# Nanobody swaps against a phage tail fiber protein

The target is a phage tail fiber protein from Nocardiaceae, possibly a single domain of it.

Target sequence: MAIATTGLKNTMCDAYKGAGTWLSLHTSSPGSTGANEATGGSPAYARKQTTWGTSSGGAVTGTSVTFDVAAGTYTHWGLWTASSGGTYLDGGALSASQSPGAQSQIVAPITYTQT

Starting nanobody, numbered sequentially like the target: QVQLVESGGGPVEAGGSLRLSCAASGRTSDIFLMAWFRQAPGKEREFLSVLMWRAGSTSIADSVKGRFTMSRDPAKITVYLQMNGLKPEDTAVYYCAAELFTDDGVRVFSEESLDWGQGTQVTVSS

Folding the sequences together gives this model.
Amino acid sequence: MAIATTGLKNTMCDAYKGAGTWLSLHTSSPGSTGANEATGGSPAYARKQTTWGTSSGGAVTGTSVTFDVAAGTYTHWGLWTASSGGTYLDGGALSASQSPGAQSQIVAPITYTQT
Amino acid sequence: QVQLVESGGGPVEAGGSLRLSCAASGRTSDIFLMAWFRQAPGKEREFLSVLMWRAGSTSIADSVKGRFTMSRDPAKITVYLQMNGLKPEDTAVYYCAAELFTDDGVRVFSEESLDWGQGTQVTVSS
Repeated sequence: MAIATTGLKNTMCDAYKGAGTWLSLHTSSPGSTGANEATGGSPAYARKQTTWGTSSGGAVTGTSVTFDVAAGTYTHWGLWTASSGGTYLDGGALSASQSPGAQSQIVAPITYTQT
Repeated sequence: QVQLVESGGGPVEAGGSLRLSCAASGRTSDIFLMAWFRQAPGKEREFLSVLMWRAGSTSIADSVKGRFTMSRDPAKITVYLQMNGLKPEDTAVYYCAAELFTDDGVRVFSEESLDWGQGTQVTVSS
């Protein structure tokens, strides 16, 4: 049976936008709980808040965020309801792992696509 | 896989209300979203509403906005569809569906990728 068109996928993106705005970086898979979140650094790592744009074409994009990170390898992103603590909502692999050899910044865009 | 069981359907007079329930079991820790659909005789399955499971945020299709609302009970792993102001054209089999979480961020919302309930019949008489 057919599932609805781009317009209905945009309705689903609207529900996703309402769930949370706080992005995280992770040193390995967050699993189902948001595990392996980045820590440390000077400036210290912290979650960053995106602003969601308009749902269109079955997708919605948030503004890119810039993380301060210590030297290490960062492989995944996460989405949360709060700047600390909160509920882990979603995550996935970065398009490419980032492995700065010293304190650095990582710029991360976010797009949710309902396929 | 998650197993979904709908309940609460039945006959109702026009202008009346019904509350449908969908209880989930199985891999319930992996639920990413839950949704309601309906299918009237001779029609394609129609999307009605979605709930992002972990946050509880919802979105409702324009065709039923203002009359239908979706909610959840996390303790019972259950979602509800409150249907008010029912009309004969709301007569359909109502289906619950779930999409499971994956940690790769890839989401596919299709008939084949969703787990489906067996449906509950709602019949609105004039």

All structures and binding effects here are computed rather than measured, and may be mistaken.

## S57Y and V108I

In the binder's CDR2, S57 hydrogen-bonds to the backbone of target A15 and touches G18, while V108 in CDR3 grazes target Q114 and T115. With S57Y and V108I, the nanobody is predicted to bind much less tightly. The candidate has no reliable placement. Tyrosine may be too bulky so near the target helix, though either swap could be responsible.

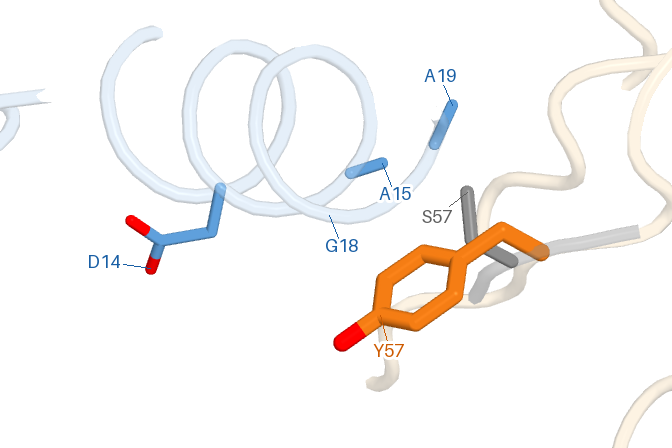
S57Y beside target A15, G18 and A19, with the old side chain gray, the new one orange and target residues blue. Only one of the repeated predictions is pictured each time, with dashes for its possible hydrogen bonds; the text follows the consensus of the predictions, so the two can differ.

## G105S and R107N

In CDR3, G105 makes a backbone hydrogen bond with target G91, and R107 forms a salt bridge with target D90 and bonds to T115. What G105S and R107N do, basically, is boost predicted binding greatly. This candidate becomes the current lead.

N107 hydrogen-bonds to target D90 through both side chain and backbone, while S105 only brushes target D90 to G92. Binder L33 and M52 gain contact with target M12, although framework F37 and W116 lose target I3. Shorter asparagine may let the loop settle better, but the credit belongs to the pair.

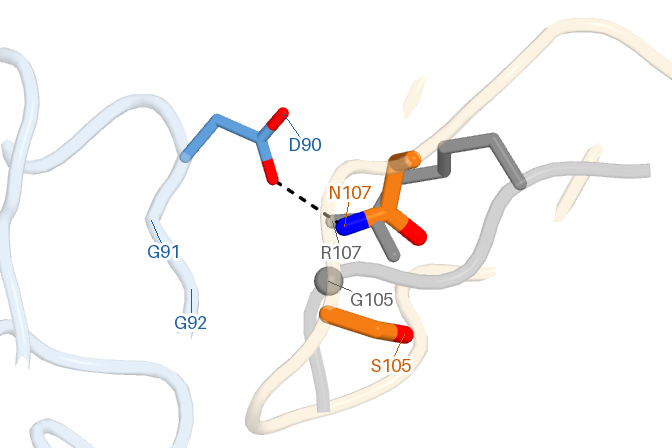
R107N and G105S near target D90, G91 and G92, with the old binder laid onto the new pose.

## R54K and S57Y

In CDR2, R54 hydrogen-bonds to the target backbone at S32 and Y88, and S57 does so at A15 and A19. Predicted binding after R54K and S57Y: sharply reduced. No dependable arrangement emerges. Lysine may fail to bridge the sites that arginine's branched tip reaches, but S57Y is also a suspect.

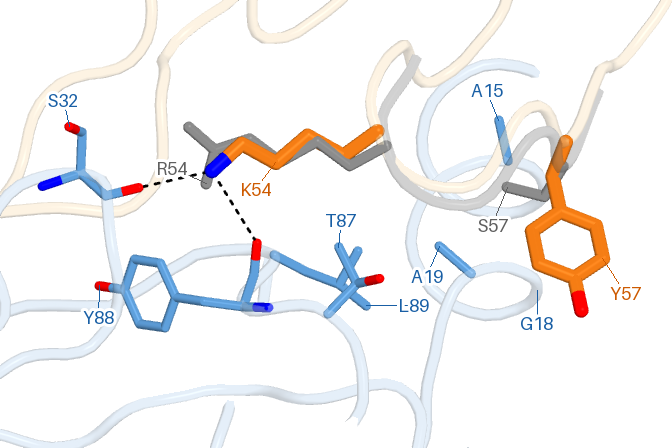
R54K and S57Y with target A15, A19, S32 and Y88.

## F32L and F101Y

Binder F32, in CDR1, rests against target Y16, and F101, in CDR3, lies against target S32, Y88 and D90. For F32L and F101Y, the computed consequence is that binding worsens greatly. The new contacts are uncertain. Losing one ring could loosen the packing, and adding a hydroxyl to the other could crowd it.

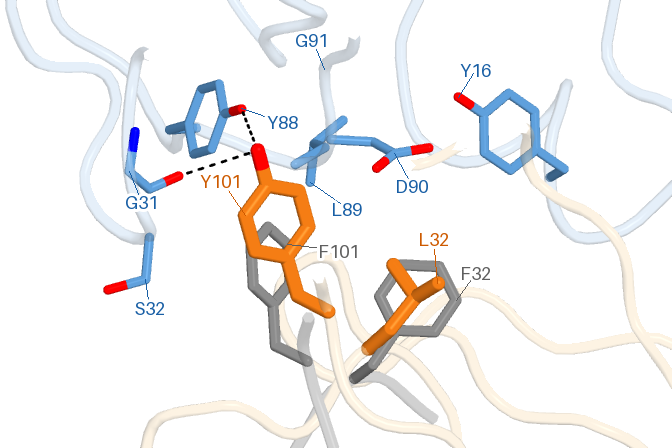
F101Y and F32L near target Y16, S32, Y88 and D90.

## R54K and F101L

Binder R54 and F101 both meet target S32 and Y88, one by hydrogen bonding and the other by packing. For predicted binding, R54K with F101L is very harmful. The candidate cannot be placed with confidence. Charge and hydrophobicity are conserved, which suggests that shape matters at one or both positions.

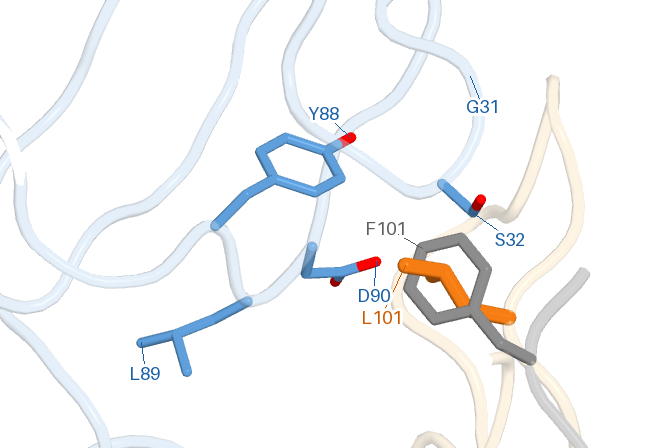
F101L beside target S32, Y88 and D90.

## F32Y and S57D

Binder F32 touches target Y16, and binder S57 bonds to the backbone of the same helix. Against the target, F32Y with S57D is expected to make a far worse binder. Its position is unresolved. Aspartate cannot donate a hydrogen bond as serine's hydroxyl does, and tyrosine may bury a polar group unfavorably.

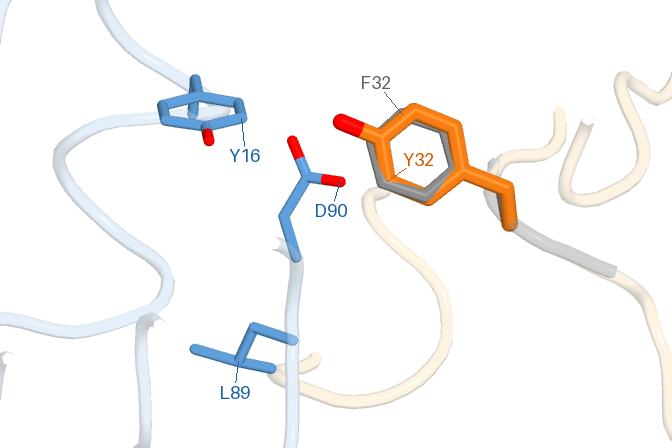
F32Y laid onto the earlier pose, near target Y16, L89 and D90.

## D103P and F109L

In CDR3, D103 touches target G31 and S32, while F109 sits against target I3 and M12 and has a backbone hydrogen bond to Q114. With D103P and F109L, the nanobody is predicted to bind more tightly. Both swaps join G105S and R107N in the current lead.

L109 keeps the same partners, and P103 retains only target G31. The contacts do not explain the gain. Proline may stiffen the loop, or leucine may fit the hydrophobic patch more comfortably.

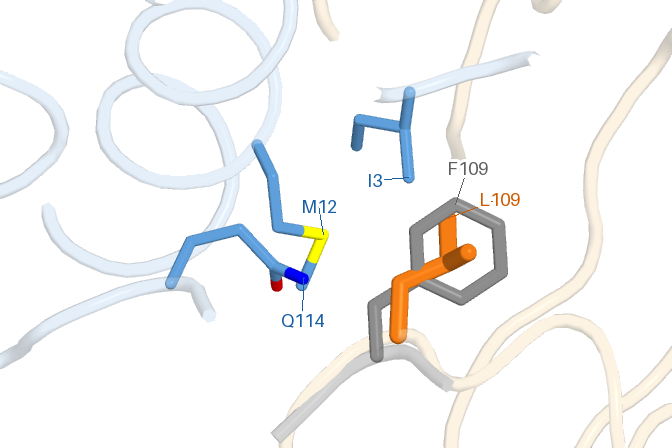
F109L with target I3, M12 and Q114.

## L33M and S105W

L33 in CDR1 leans on target M12, and binder S105 skims target D90 to G92. What L33M and S105W do is cut predicted binding steeply. No convincing complex forms in the model. Tryptophan may overfill the space beside the target strand, and flexible methionine may pack less well than leucine.

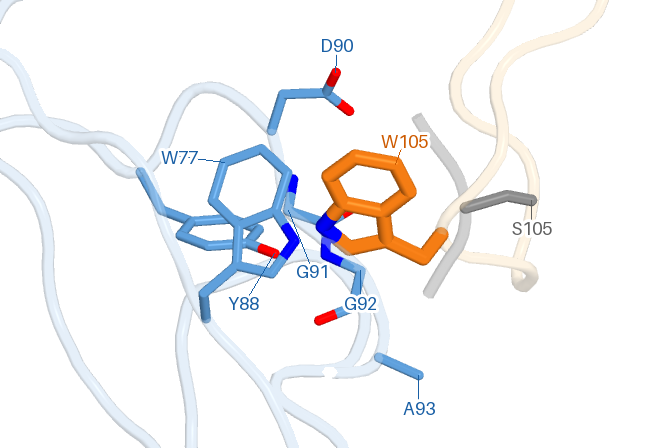
S105W laid onto the earlier pose, near target W77, D90, G91 and G92.

## F101N and D104F

Binder F101 covers target S32, Y88 and D90, while D104 in the same loop hydrogen-bonds to target S29 and the G31 backbone. Modelled binding after F101N and D104F: greatly reduced. The placement is too uncertain to read. Each swap plausibly mismatches its site, putting an amide where a ring packs and a ring where polar bonds form.

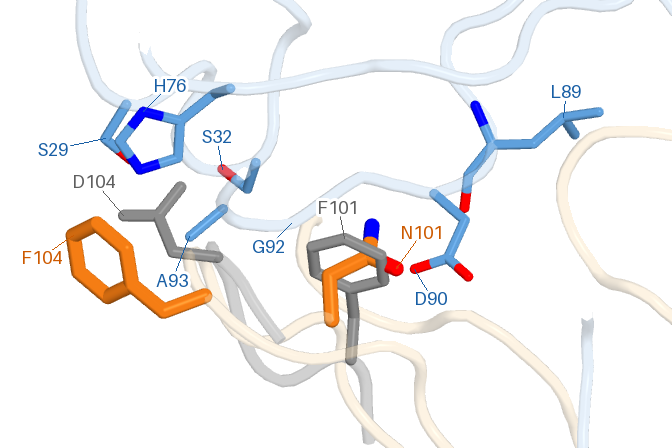
D104F and F101N near target S29, S32, H76 and D90.

## F101W and N107G

Binder F101 and N107 both contact target D90, and N107 also has a backbone hydrogen bond to target Y112. The predicted consequence of F101W and N107G is that binding worsens severely. The candidate finds no trustworthy fit. Tryptophan may be too large, while glycine gives up the side-chain bond and may slacken the loop.

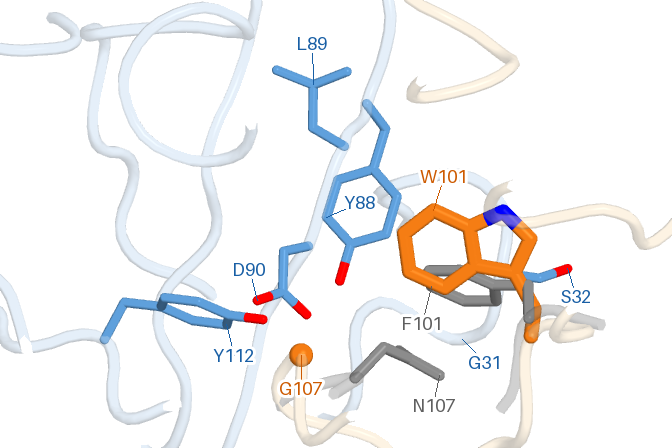
F101W and N107G with target S32, Y88, D90 and Y112.

## R54Y and S57T

Binder R54 and S57 tie CDR2 to the target backbone, at S32 and Y88 and at A15 and A19 respectively. For modelled binding, R54Y with S57T is highly damaging. No new contacts can be assigned reliably. Tyrosine probably cannot reproduce arginine's bridge, and even threonine's extra methyl might crowd the helix.

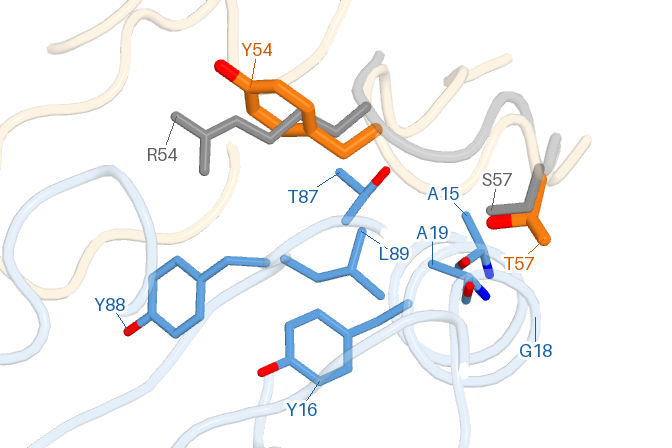
R54Y and S57T laid onto the earlier pose, near target A15, A19, T87 and Y88.

## F32L and L109A

Binder F32 meets target Y16, and binder L109 nestles against target I3 and M12. F32L with L109A makes for a far worse predicted binder.

The nanobody shifts. L32 still reaches target Y16 and adds D90, but A109 leaves its hydrophobic partners and only grazes target Y112 and T113. Phenylalanine and leucine both reach that patch from position 109, so alanine is probably too small, though F32L may contribute.

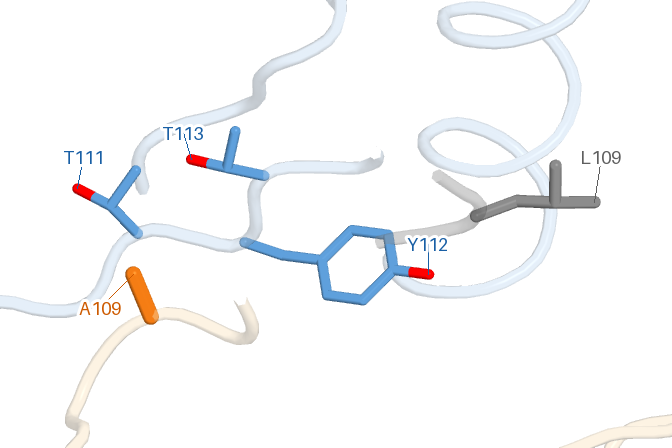
L109A near target T111, Y112 and T113, with the old binder laid onto the new pose.

## V50N and E111F

V50 in CDR2 touches target M12, while E111 in CDR3 lies against target M1 and A2 and hydrogen-bonds to the A2 backbone. With V50N and E111F, the nanobody is expected to bind far less tightly. Where it sits is unclear. Asparagine may be too polar beside methionine, and phenylalanine cannot replace glutamate's hydrogen bond.

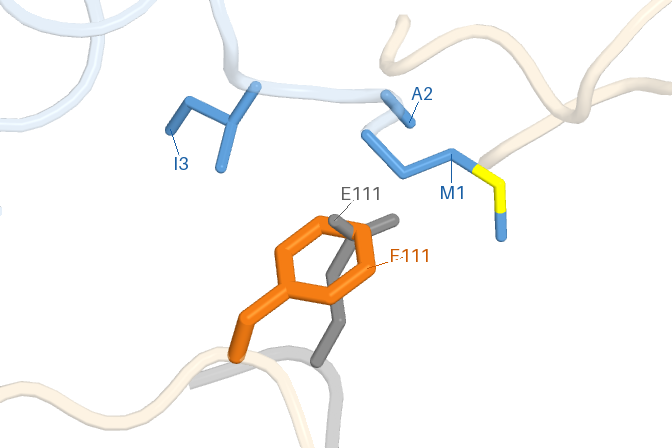
E111F laid onto the earlier pose, beside target M1, A2 and I3.

## L33D and S57G

Binder L33 contacts target M12, and binder S57 bonds farther along that helix at A15 and A19. What L33D and S57G do is reduce computed binding heavily. The model offers no firm orientation. Burying a charge beside methionine is probably costly, and glycine lacks serine's hydroxyl.

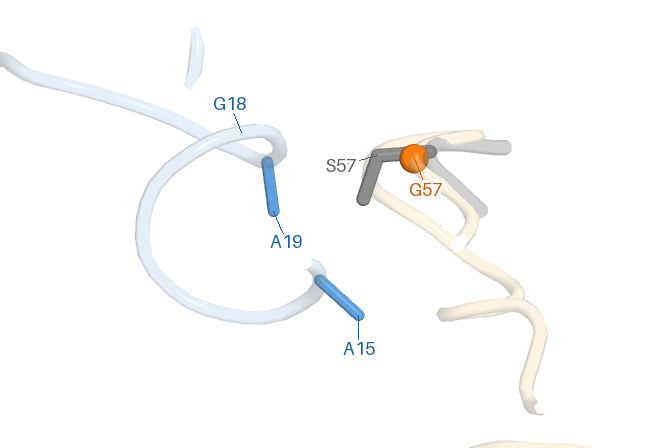
S57G laid onto the earlier pose, beside target A15, G18 and A19.

## S59L and S105K

S59 in CDR2 hydrogen-bonds to the backbone of target T11 and touches D14 and A15, while binder S105 lightly meets target D90 to G92. Predicted binding after S59L and S105K: much reduced.

The nanobody moves. L59 keeps target D14 and A15 but loses T11, and K105 makes little contact. Framework F37 and F47 lose target A2 and I3 respectively. The missing hydroxyl may unseat the binder, although lysine could share the blame.

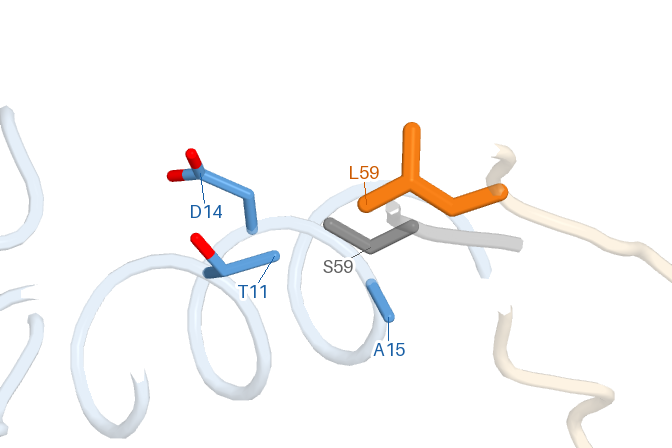
S59L with target T11, D14 and A15.

## D104S and V106F

Binder D104 bonds to target S29 and G31. Nearby in CDR3, V106 sits against target W77 and Y112 and pairs with the G91 backbone. For D104S and V106F, the expected consequence is much weaker binding. The complex is poorly defined. Serine may be too short to keep aspartate's bonds, and phenylalanine may pry the loop off the strand.

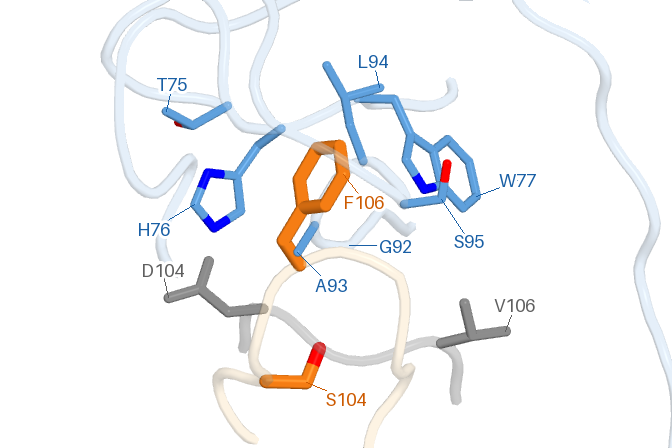
V106F and D104S laid onto the earlier pose, near target H76, W77, G92 and A93.

## S59L and E111I

Binder S59 and E111 hydrogen-bond to the target backbone at T11 and A2 respectively. For predicted binding, S59L with E111I is very harmful.

L59 stays against the helix without its hydrogen bond, and I111 touches target Q114 instead of M1 and A2. Binder S57 loses its bond to target A15, and framework F37 and F47 again lose target A2 and I3 respectively. Nonpolar contact seems a poor substitute for one or both polar anchors.

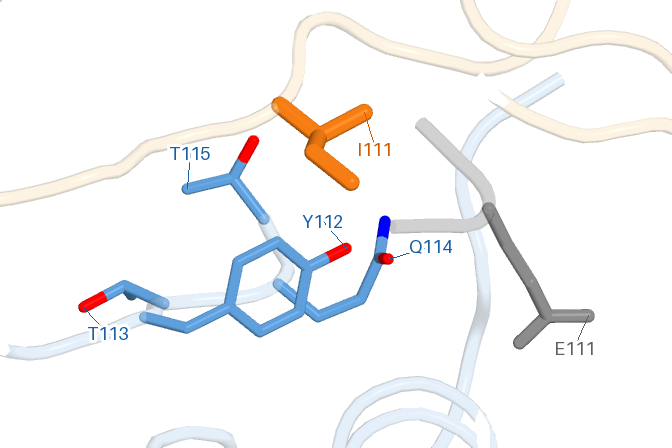
E111I near target Y112 to T115, with the old binder laid onto the new pose.

## D103P, G105S, R107N and F109L together

The best design carries these four swaps. It has a confidently modelled interface and is predicted to bind far better than the starting nanobody.

Final sequence: QVQLVESGGGPVEAGGSLRLSCAASGRTSDIFLMAWFRQAPGKEREFLSVLMWRAGSTSIADSVKGRFTMSRDPAKITVYLQMNGLKPEDTAVYYCAAELFTPDSVNVLSEESLDWGQGTQVTVSS

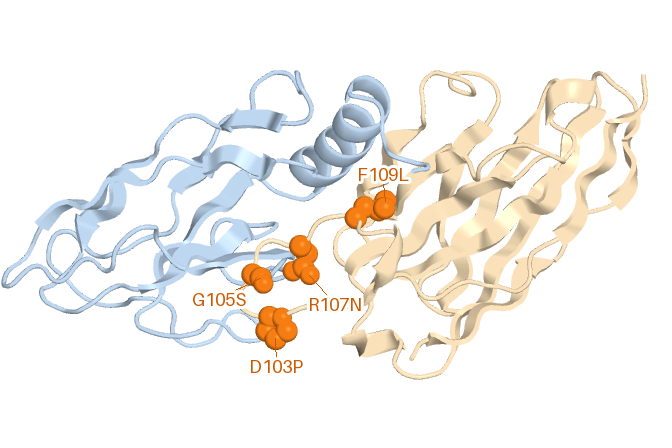
The whole final complex, with the target pale blue, the binder pale orange and side chains that differ from the start as orange spheres.

## What the predictions favor

Because every candidate pairs two swaps, preferences at single positions are inferences. The predictions favor a hydrophobic binder face over target I3, L8, M12 and Y16, built from F32, L33, F47, V50, M52 and a residue of at least leucine's size at 109. They also favor binder F101 against target Y88 and D90, and compact V106 against target W77 and Y112.

Around that packing, they favor closely fitted hydrogen bonds. Binder R54, S57, S59 and E111 engage the target backbone, while D104 and N107 engage the side chains of target S29 and D90. A salt bridge to D90 appears unnecessary, and proline at 103 and a small residue at 105 suit CDR3.

The changes to avoid are bulk at binder positions 57, 105 and 106, polar residues facing target M12, alanine at 109, and nonpolar replacements for the hydrogen-bonding residues. Even conservative swaps at binder F32, R54, S57 and F101 occur only in candidates predicted to bind far worse.